# Exploring a minibinder for a Clostridiaceae methyltransferase

The target is methylated-DNA--protein-cysteine methyltransferase from Clostridiaceae: MEKAYYARFMTNLGEMYIASSNRGVCKLKLEGEATKDFFDWLGMHFEEIKEDVEKNQEAIGQIVAYARGNLREFDVKLHCIGTPFQKKVWQALCSVPYGQVASYKDIAIKVGTPKGFRAVGMANNRNNIPIIVPCHRIIGHDGGLVGYGGGLDMKVKLLQLEGIGINGGKVATR

The starting binder has 77 residues: SPSKADMERIAQELTDQLAEQFPAFSREEVEKTVRKTVAKYVKEGRSEGKKPKIVFAVLMTMLEAKLARIARERAAQ

Modelled complex:
């Protein structure tokens, strides 16, 4: 079983924890999520867990810049841990550009399961690497902000950071 | 990979921003620290295949942490 290297750091979006294996970033905890859940998840997937800022430096620097509004694209190796279907969904999320949104139905079509938007929603909610894998950019077909593992307040913050307007709990039409 | 011109521009921008952020250091001290860190980063191959904006973001965070640590150590003397 692999080792996990984690770090705590501060951003304009609040305190975060990040974890990487030698294969890449595998977990990001946002402000407002339970720190116990982050370490419990690491304990389920790794035999050793060690604090190491340097192992995470490339990702931390990019996340800090993103939170300042100074970076729109990430260049970070990812170690996605999940089922084959979850990984397909998370990969498809990465195709949604900064400042744009897609519906759960759009993603379901992209992964070859056009009727499976509920399953896509569940996979989106279980995203272990928010921000870098942009689960916040996925919305209801009516523009509604439905379900987000880090809370709807964080989803609104991320969308607004990216220049997307929010009116009455929905993404504003242009 | 960033060109030599890109890396020179990155070093200048880092120096300008960090000198403003850390007034406890002279600009000359900041520039020396920046250029040492940039040179090491390049020598270690960490800039290879990366866009200049990515390199700037990572170096900025590394240098902020380094300068903050040095400032704390000086204040504790």
């Amino acid at each position: 079983m692999e080792k996990a290297y984690y770090a705590r750091f501060m951003t304009n979006l609040g305190e975060m924890y990040i974890a990487s294996s030698n294969r890449g970033v595998c977990k990001l905890k946002l402000e407002g999520e339970a720190t116990k859940d982050f370490f419990d998840w690491l304990g389920m997937h790794f035999e050793e867990i060690k604090e190491d800022v340097e192992k995470n430096q490339e990702a931390i620097g990019q996340i800090v810049a993103y939170a300042r509004g100074n970076l729109r694209e990430f260049d970070v190796k990812l170690h996605c841990i999940g089922t084959p279907f979850q990984k397909k969904v998370w990969q498809a999320l990465c195709s949604v550009p900064y400042g744009q949104v897609a519906s759960y139905k759009d993603i379901a079509i992209k992964v070859g399961t056009p009727k499976g938007f509920r399953a896509v929603g569940m996979a989106n909610n279980r995203n272990n690497i928010p921000i870098i894998v942009p689960c916040h950019r996925i919305i209801g077909h009516d523009g509604g902000l439905v379900g987000y593992g880090g809370g709807l307040d964080m989803k609104v913050k991320l969308l607004q950071l990216e220049g997307i307007g929010i009116n009455g709990g929905k993404v504003a039409t242009r | 990979s960033p060109s030599k011109a890109d890396m020179e521009r990155i070093a200048q921008e880092l120096t300008d921003q960090l000198a403003e952020q850390f007034p406890a250091f002279s600009r000359e001290e900041v520039e020396k620290t920046v250029r040492k860190t940039v040179a090491k980063y390049v020598k270690e191959g960490r800039s290879e295949g990366k866009k200049p904006k990515i390199v700037f973001a990572v170096l900025m965070t590394m240098l902020e942490a380094k300068l903050a640590r040095i400032a704390r150590e000086r204040a504790a003397q």

The site is a target helix and the loop that follows it. The binder's third helix lies across it, setting I54, V58, T61 and M62 against the surface. Around them, binder R46, K50, K51 and E64 form salt bridges with target E58, D75, E73 and R68, respectively.

All structures and effects here come from comparing computer-modelled interfaces, not from measurement. Each mutant is made from the best binder so far, called the template, and judged against it.

## Mutant 1

What happens with K to R at position 53?

Result: The replacement is predicted to be harmless, and the template stays. On helix 3, K53 grazes target N70 and L71. Arginine keeps the charge, hydrogen-bonds to the N70 backbone and rests against L71, but these closer contacts bring no clear gain.

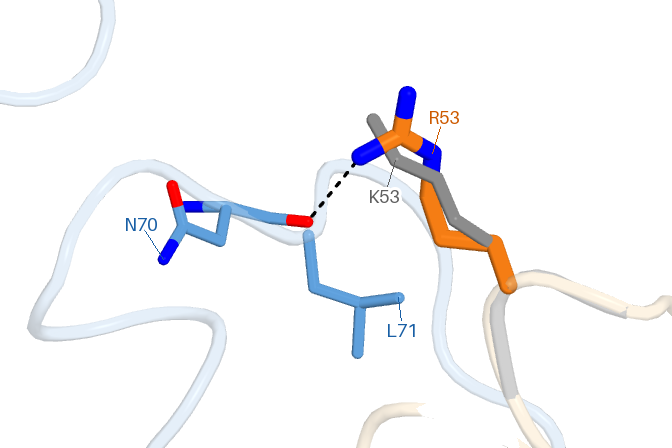
K to R at position 53, with the old side chain gray, the new one orange and target N70 and L71 blue. Only one of the repeated predictions is pictured each time, with dashes for its possible hydrogen bonds; the text counts only contacts that most of the models share.

## Mutant 2

How does E to P at position 64 fare?

Result: Predicted binding is far weaker. E64 pairs with target R68, whereas the mutant has no reliable placement on the target. Proline removes the charge and tends to break helices, so either effect could be responsible.

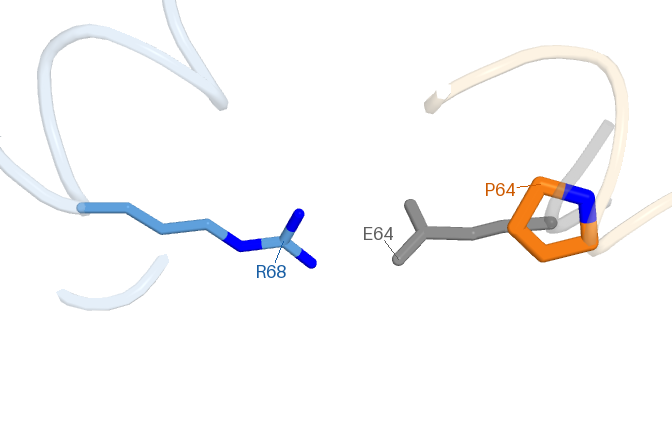
E to P at position 64, beside target R68.

## Mutant 3

What follows from R to Q at position 9, K to N at position 40 and K to E at position 66?

Result: Predicted affinity is higher, and this mutant becomes the template. The positions, one on each helix, make no lasting target contact before or after, so contacts do not explain the gain. A less positive net charge might contribute.

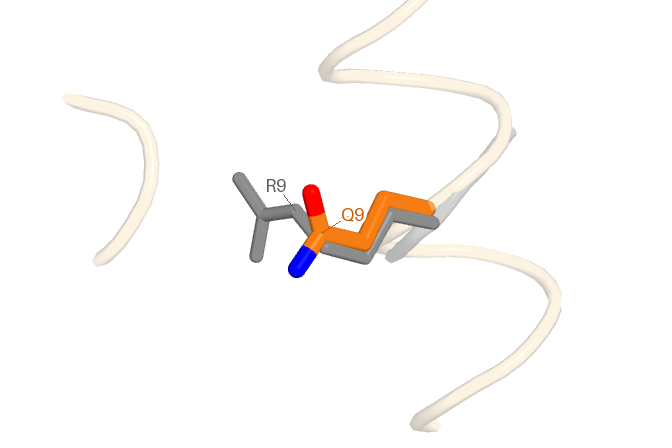
R to Q at position 9, with no target residue near enough to draw.

## Mutant 4

What does K to M at position 53 do?

Result: The predicted effect is negative. Lysine skims target L71, and methionine only skims N70 and L71. Since arginine is tolerated here, positive charge or polarity may matter more than direct contact.

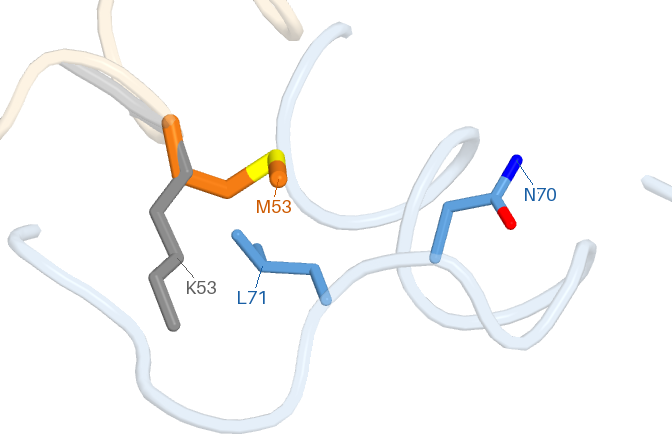
K to M at position 53, near target N70 and L71.

## Mutant 5

What about K to T at position 50 with E to Y at position 64?

Result: The pair is predicted to be very harmful. The salt bridges from loop residue K50 to target D75 and from E64 to target R68 both vanish. The binder sits differently, with T50 brushing target S103 and K105 and Y64 finding no stable partner. Those bridges may help set its orientation.

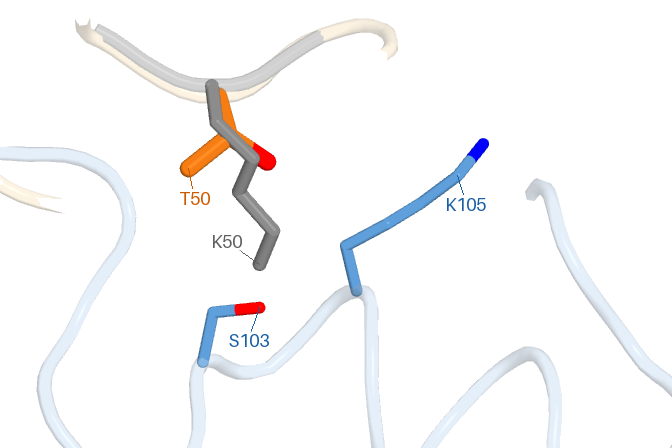
K to T at position 50 near target S103 and K105, with the old binder overlaid on the new pose.

## Mutant 6

How do K to A at position 53, M to K at position 60 and T to V at position 61 combine?

Result: Predicted affinity is much lower. A53 loses the light touch on target L71, and K60 puts a positive charge near target R68, which methionine merely grazes. V61 keeps target G61 and adds V64, while binder Y41 and K50 gain contacts with target E58 and D75. The charge changes may outweigh these gains, but no replacement is isolated.

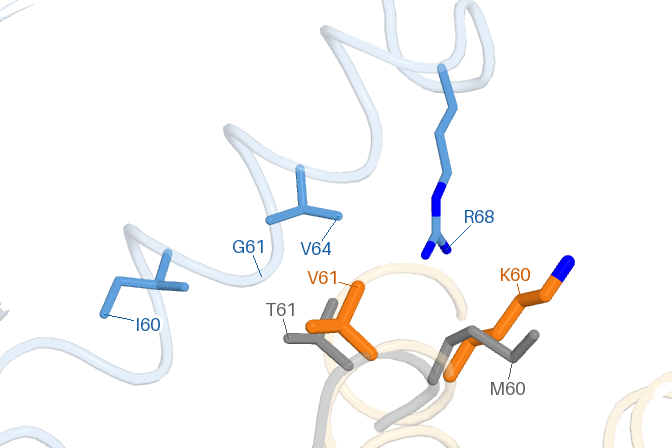
T to V at position 61 and M to K at position 60, with target I60, G61, V64 and R68.

## Mutant 7

What comes of K to L at position 50 with I to V at position 54?

Result: The predicted effect is strongly negative, and no dependable pose emerges. In the template, K50 pairs with target D75 while I54 nestles against target Q62, L71 and D75. Leucine cannot form that bridge and valine is smaller than isoleucine, so either loss could matter.

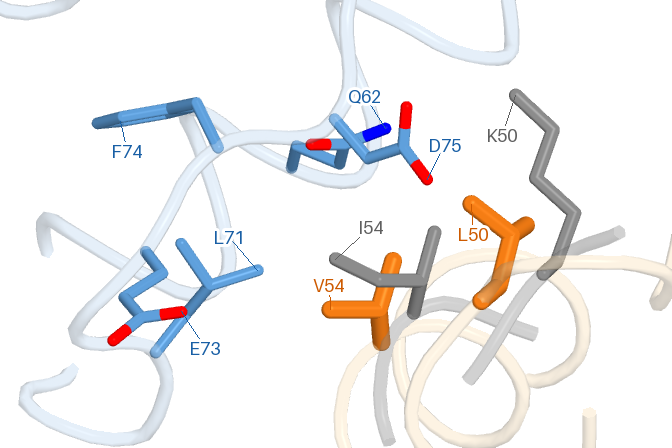
I to V at position 54 and K to L at position 50, with target Q62, L71, E73, F74 and D75.

## Mutant 8

What happens with T to W at position 61?

Result: Predicted binding is stronger, and W61 joins the template. Threonine contacts only target G61, while tryptophan spreads over target V53, Q57, I60, G61 and V64. Glycine has no side chain, so it probably leaves room for the broad ring to cover its nonpolar neighbours.

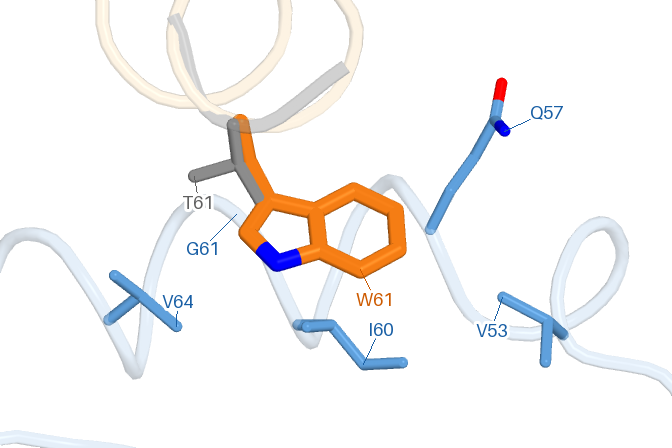
T to W at position 61, with target V53, Q57, I60, G61 and V64.

## Mutant 9

How do S to T at position 3, T to V at position 15 and E to Q at position 20 fare?

Result: Predicted affinity is about the same, so the template stays. These positions, in the opening loop and helix 1, hold no regular target contact in either form. Binder Y41 stops packing against target E58, at no evident net cost.

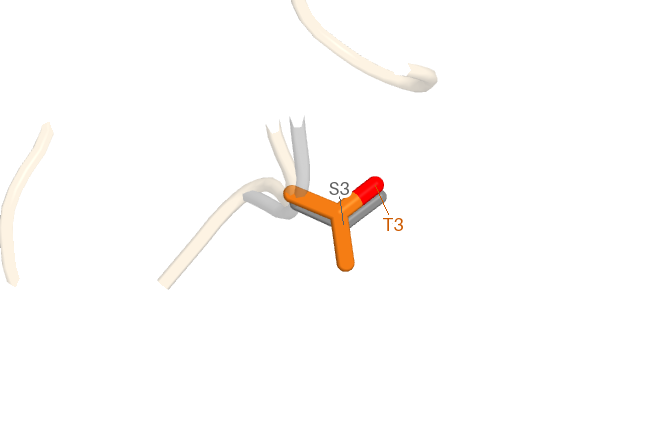
S to T at position 3, with no target residue within drawing range.

## Mutant 10

What does K to S at position 51 do?

Result: It is predicted to be harmless, though it is not carried forward. Serine gives up this loop residue's salt bridge to target E73 and finds no substitute. A bridge visible in a model can evidently be dispensable.

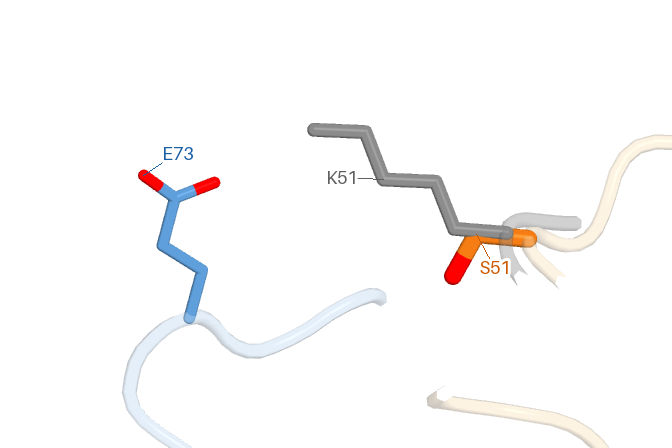
K to S at position 51, beside target E73.

## Mutant 11

What follows from G to D at position 49, K to R at position 51 and A to I at position 57?

Result: Predicted binding is much weaker. D49 loses glycine's faint contact with target D75, and R51 only brushes target E73 and D75 where lysine bridges to E73. A57 lightly meets target G61, Q62 and A65, whereas I57 presses on A65.

Binder K50 also trades its bridge to target D75 for contact with E58, and I54 leaves target L71. Extra bulk at 57 or an acid in the loop may displace these neighbours.

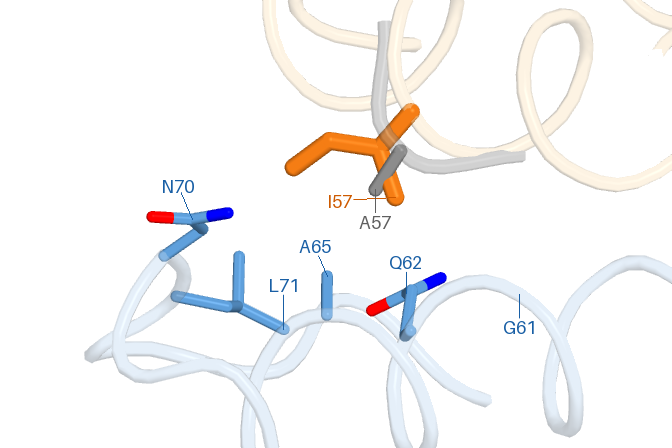
A to I at position 57, with target G61, Q62, A65, N70 and L71.

## Mutant 12

What about M to K at position 60 alone?

Result: The predicted effect is neutral, and the template keeps methionine. Lysine replaces a glancing contact with target R68 by a nearby like charge, apparently without penalty. This suggests that K60 alone does not explain mutant 6, although the template has since changed.

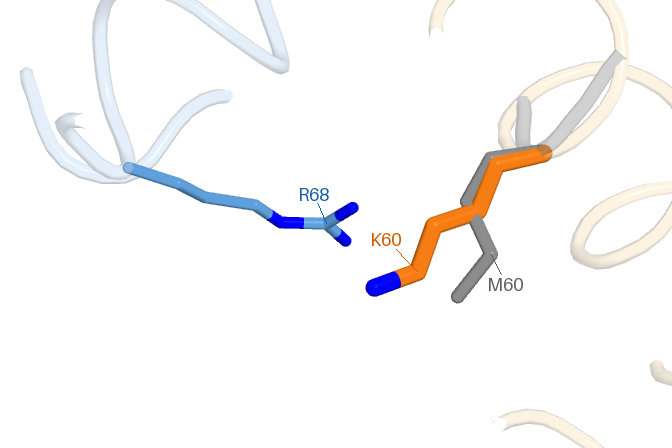
M to K at position 60, beside target R68.

## Mutant 13

How do E to Q at position 20 and A to V at position 65 combine?

Result: The pair is predicted to be helpful, and both enter the template. Neither position engages the target consistently before or after, leaving the gain unexplained. Q20 also appears in the neutral mutant 9, which points tentatively to V65 on helix 3 without isolating it.

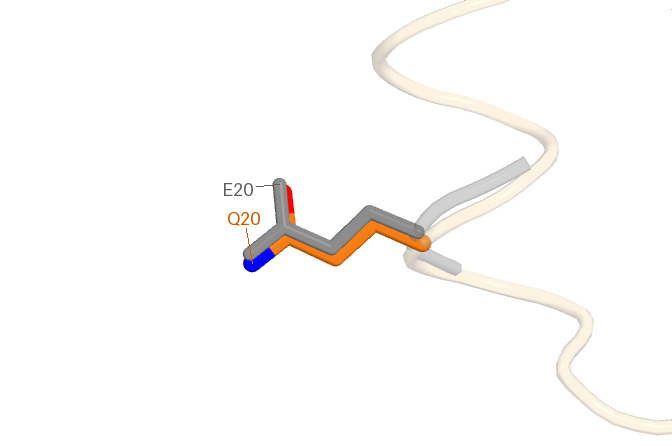
E to Q at position 20, with no target residue close enough to show.

## Mutant 14

What comes of K to R at position 53 with W to N at position 61?

Result: Predicted affinity is lower. R53, like lysine, just reaches target N70 and L71, while N61 retains only target G61 from tryptophan's broad patch. Because R53 alone is tolerated in mutant 1, the lost ring is the likelier cause.

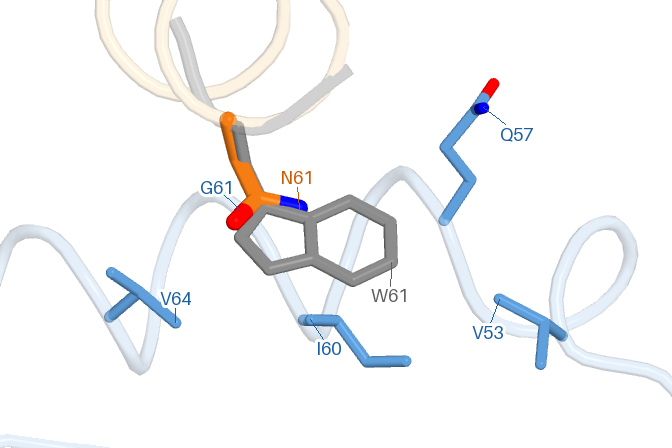
W to N at position 61, with target V53, Q57, I60, G61 and V64.

## Mutant 15

What happens with I to Q at position 54 and V to T at position 58?

Result: Together they are predicted to be very harmful, and the binder cannot be placed with confidence. In the template, I54 lies against target Q62, L71 and D75, and V58 against target E58. Making both polar probably undermines the central packing of helix 3.

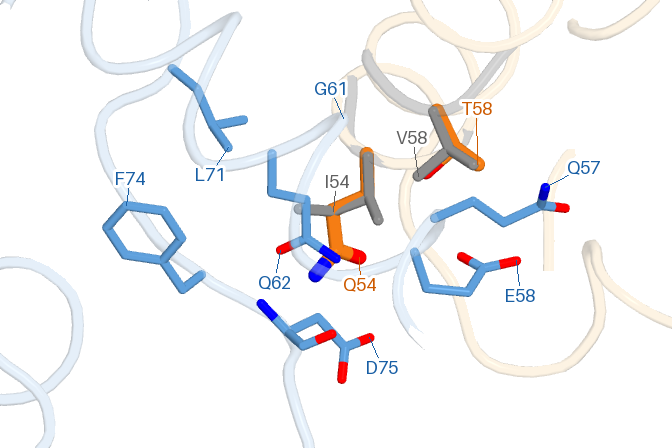
I to Q at position 54 and V to T at position 58, overlaid on the earlier pose, with target residues including E58, Q62, L71 and D75.

## What this target wants

The best design overall is mutant 13: SPSKADMEQIAQELTDQLAQQFPAFSREEVEKTVRKTVANYVKEGRSEGKKPKIVFAVLMWMLEVELARIARERAAQ

It carries Q9, Q20, N40, W61, V65 and E66. Its predicted binding is far stronger than the starting binder's, and its interface is modelled with confidence.

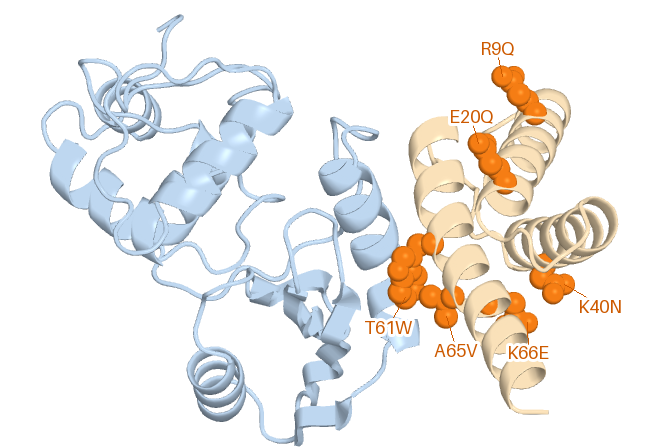
The final complex, with the target pale blue, the binder pale orange and side chains that differ from the start as orange spheres.

The predictions favor a large aromatic residue at binder position 61, covering the patch around target G61. They also favor keeping nonpolar I54 and V58 and small A57, although that evidence comes from combined replacements. Binder Y41, R46 and M62 complete the modelled surface around target Q57 and E58 but remain untested.

Among the charges, they favor an acid at 64 facing target R68, a positive residue at 53 and probably lysine at 50 facing target D75. Positions 51 and 60 are more forgiving, and replacements outside the interface can help. The predictions argue against proline at 64, shrinking W61, making 54 and 58 polar together, or removing the bridges at 50 and 64 at once.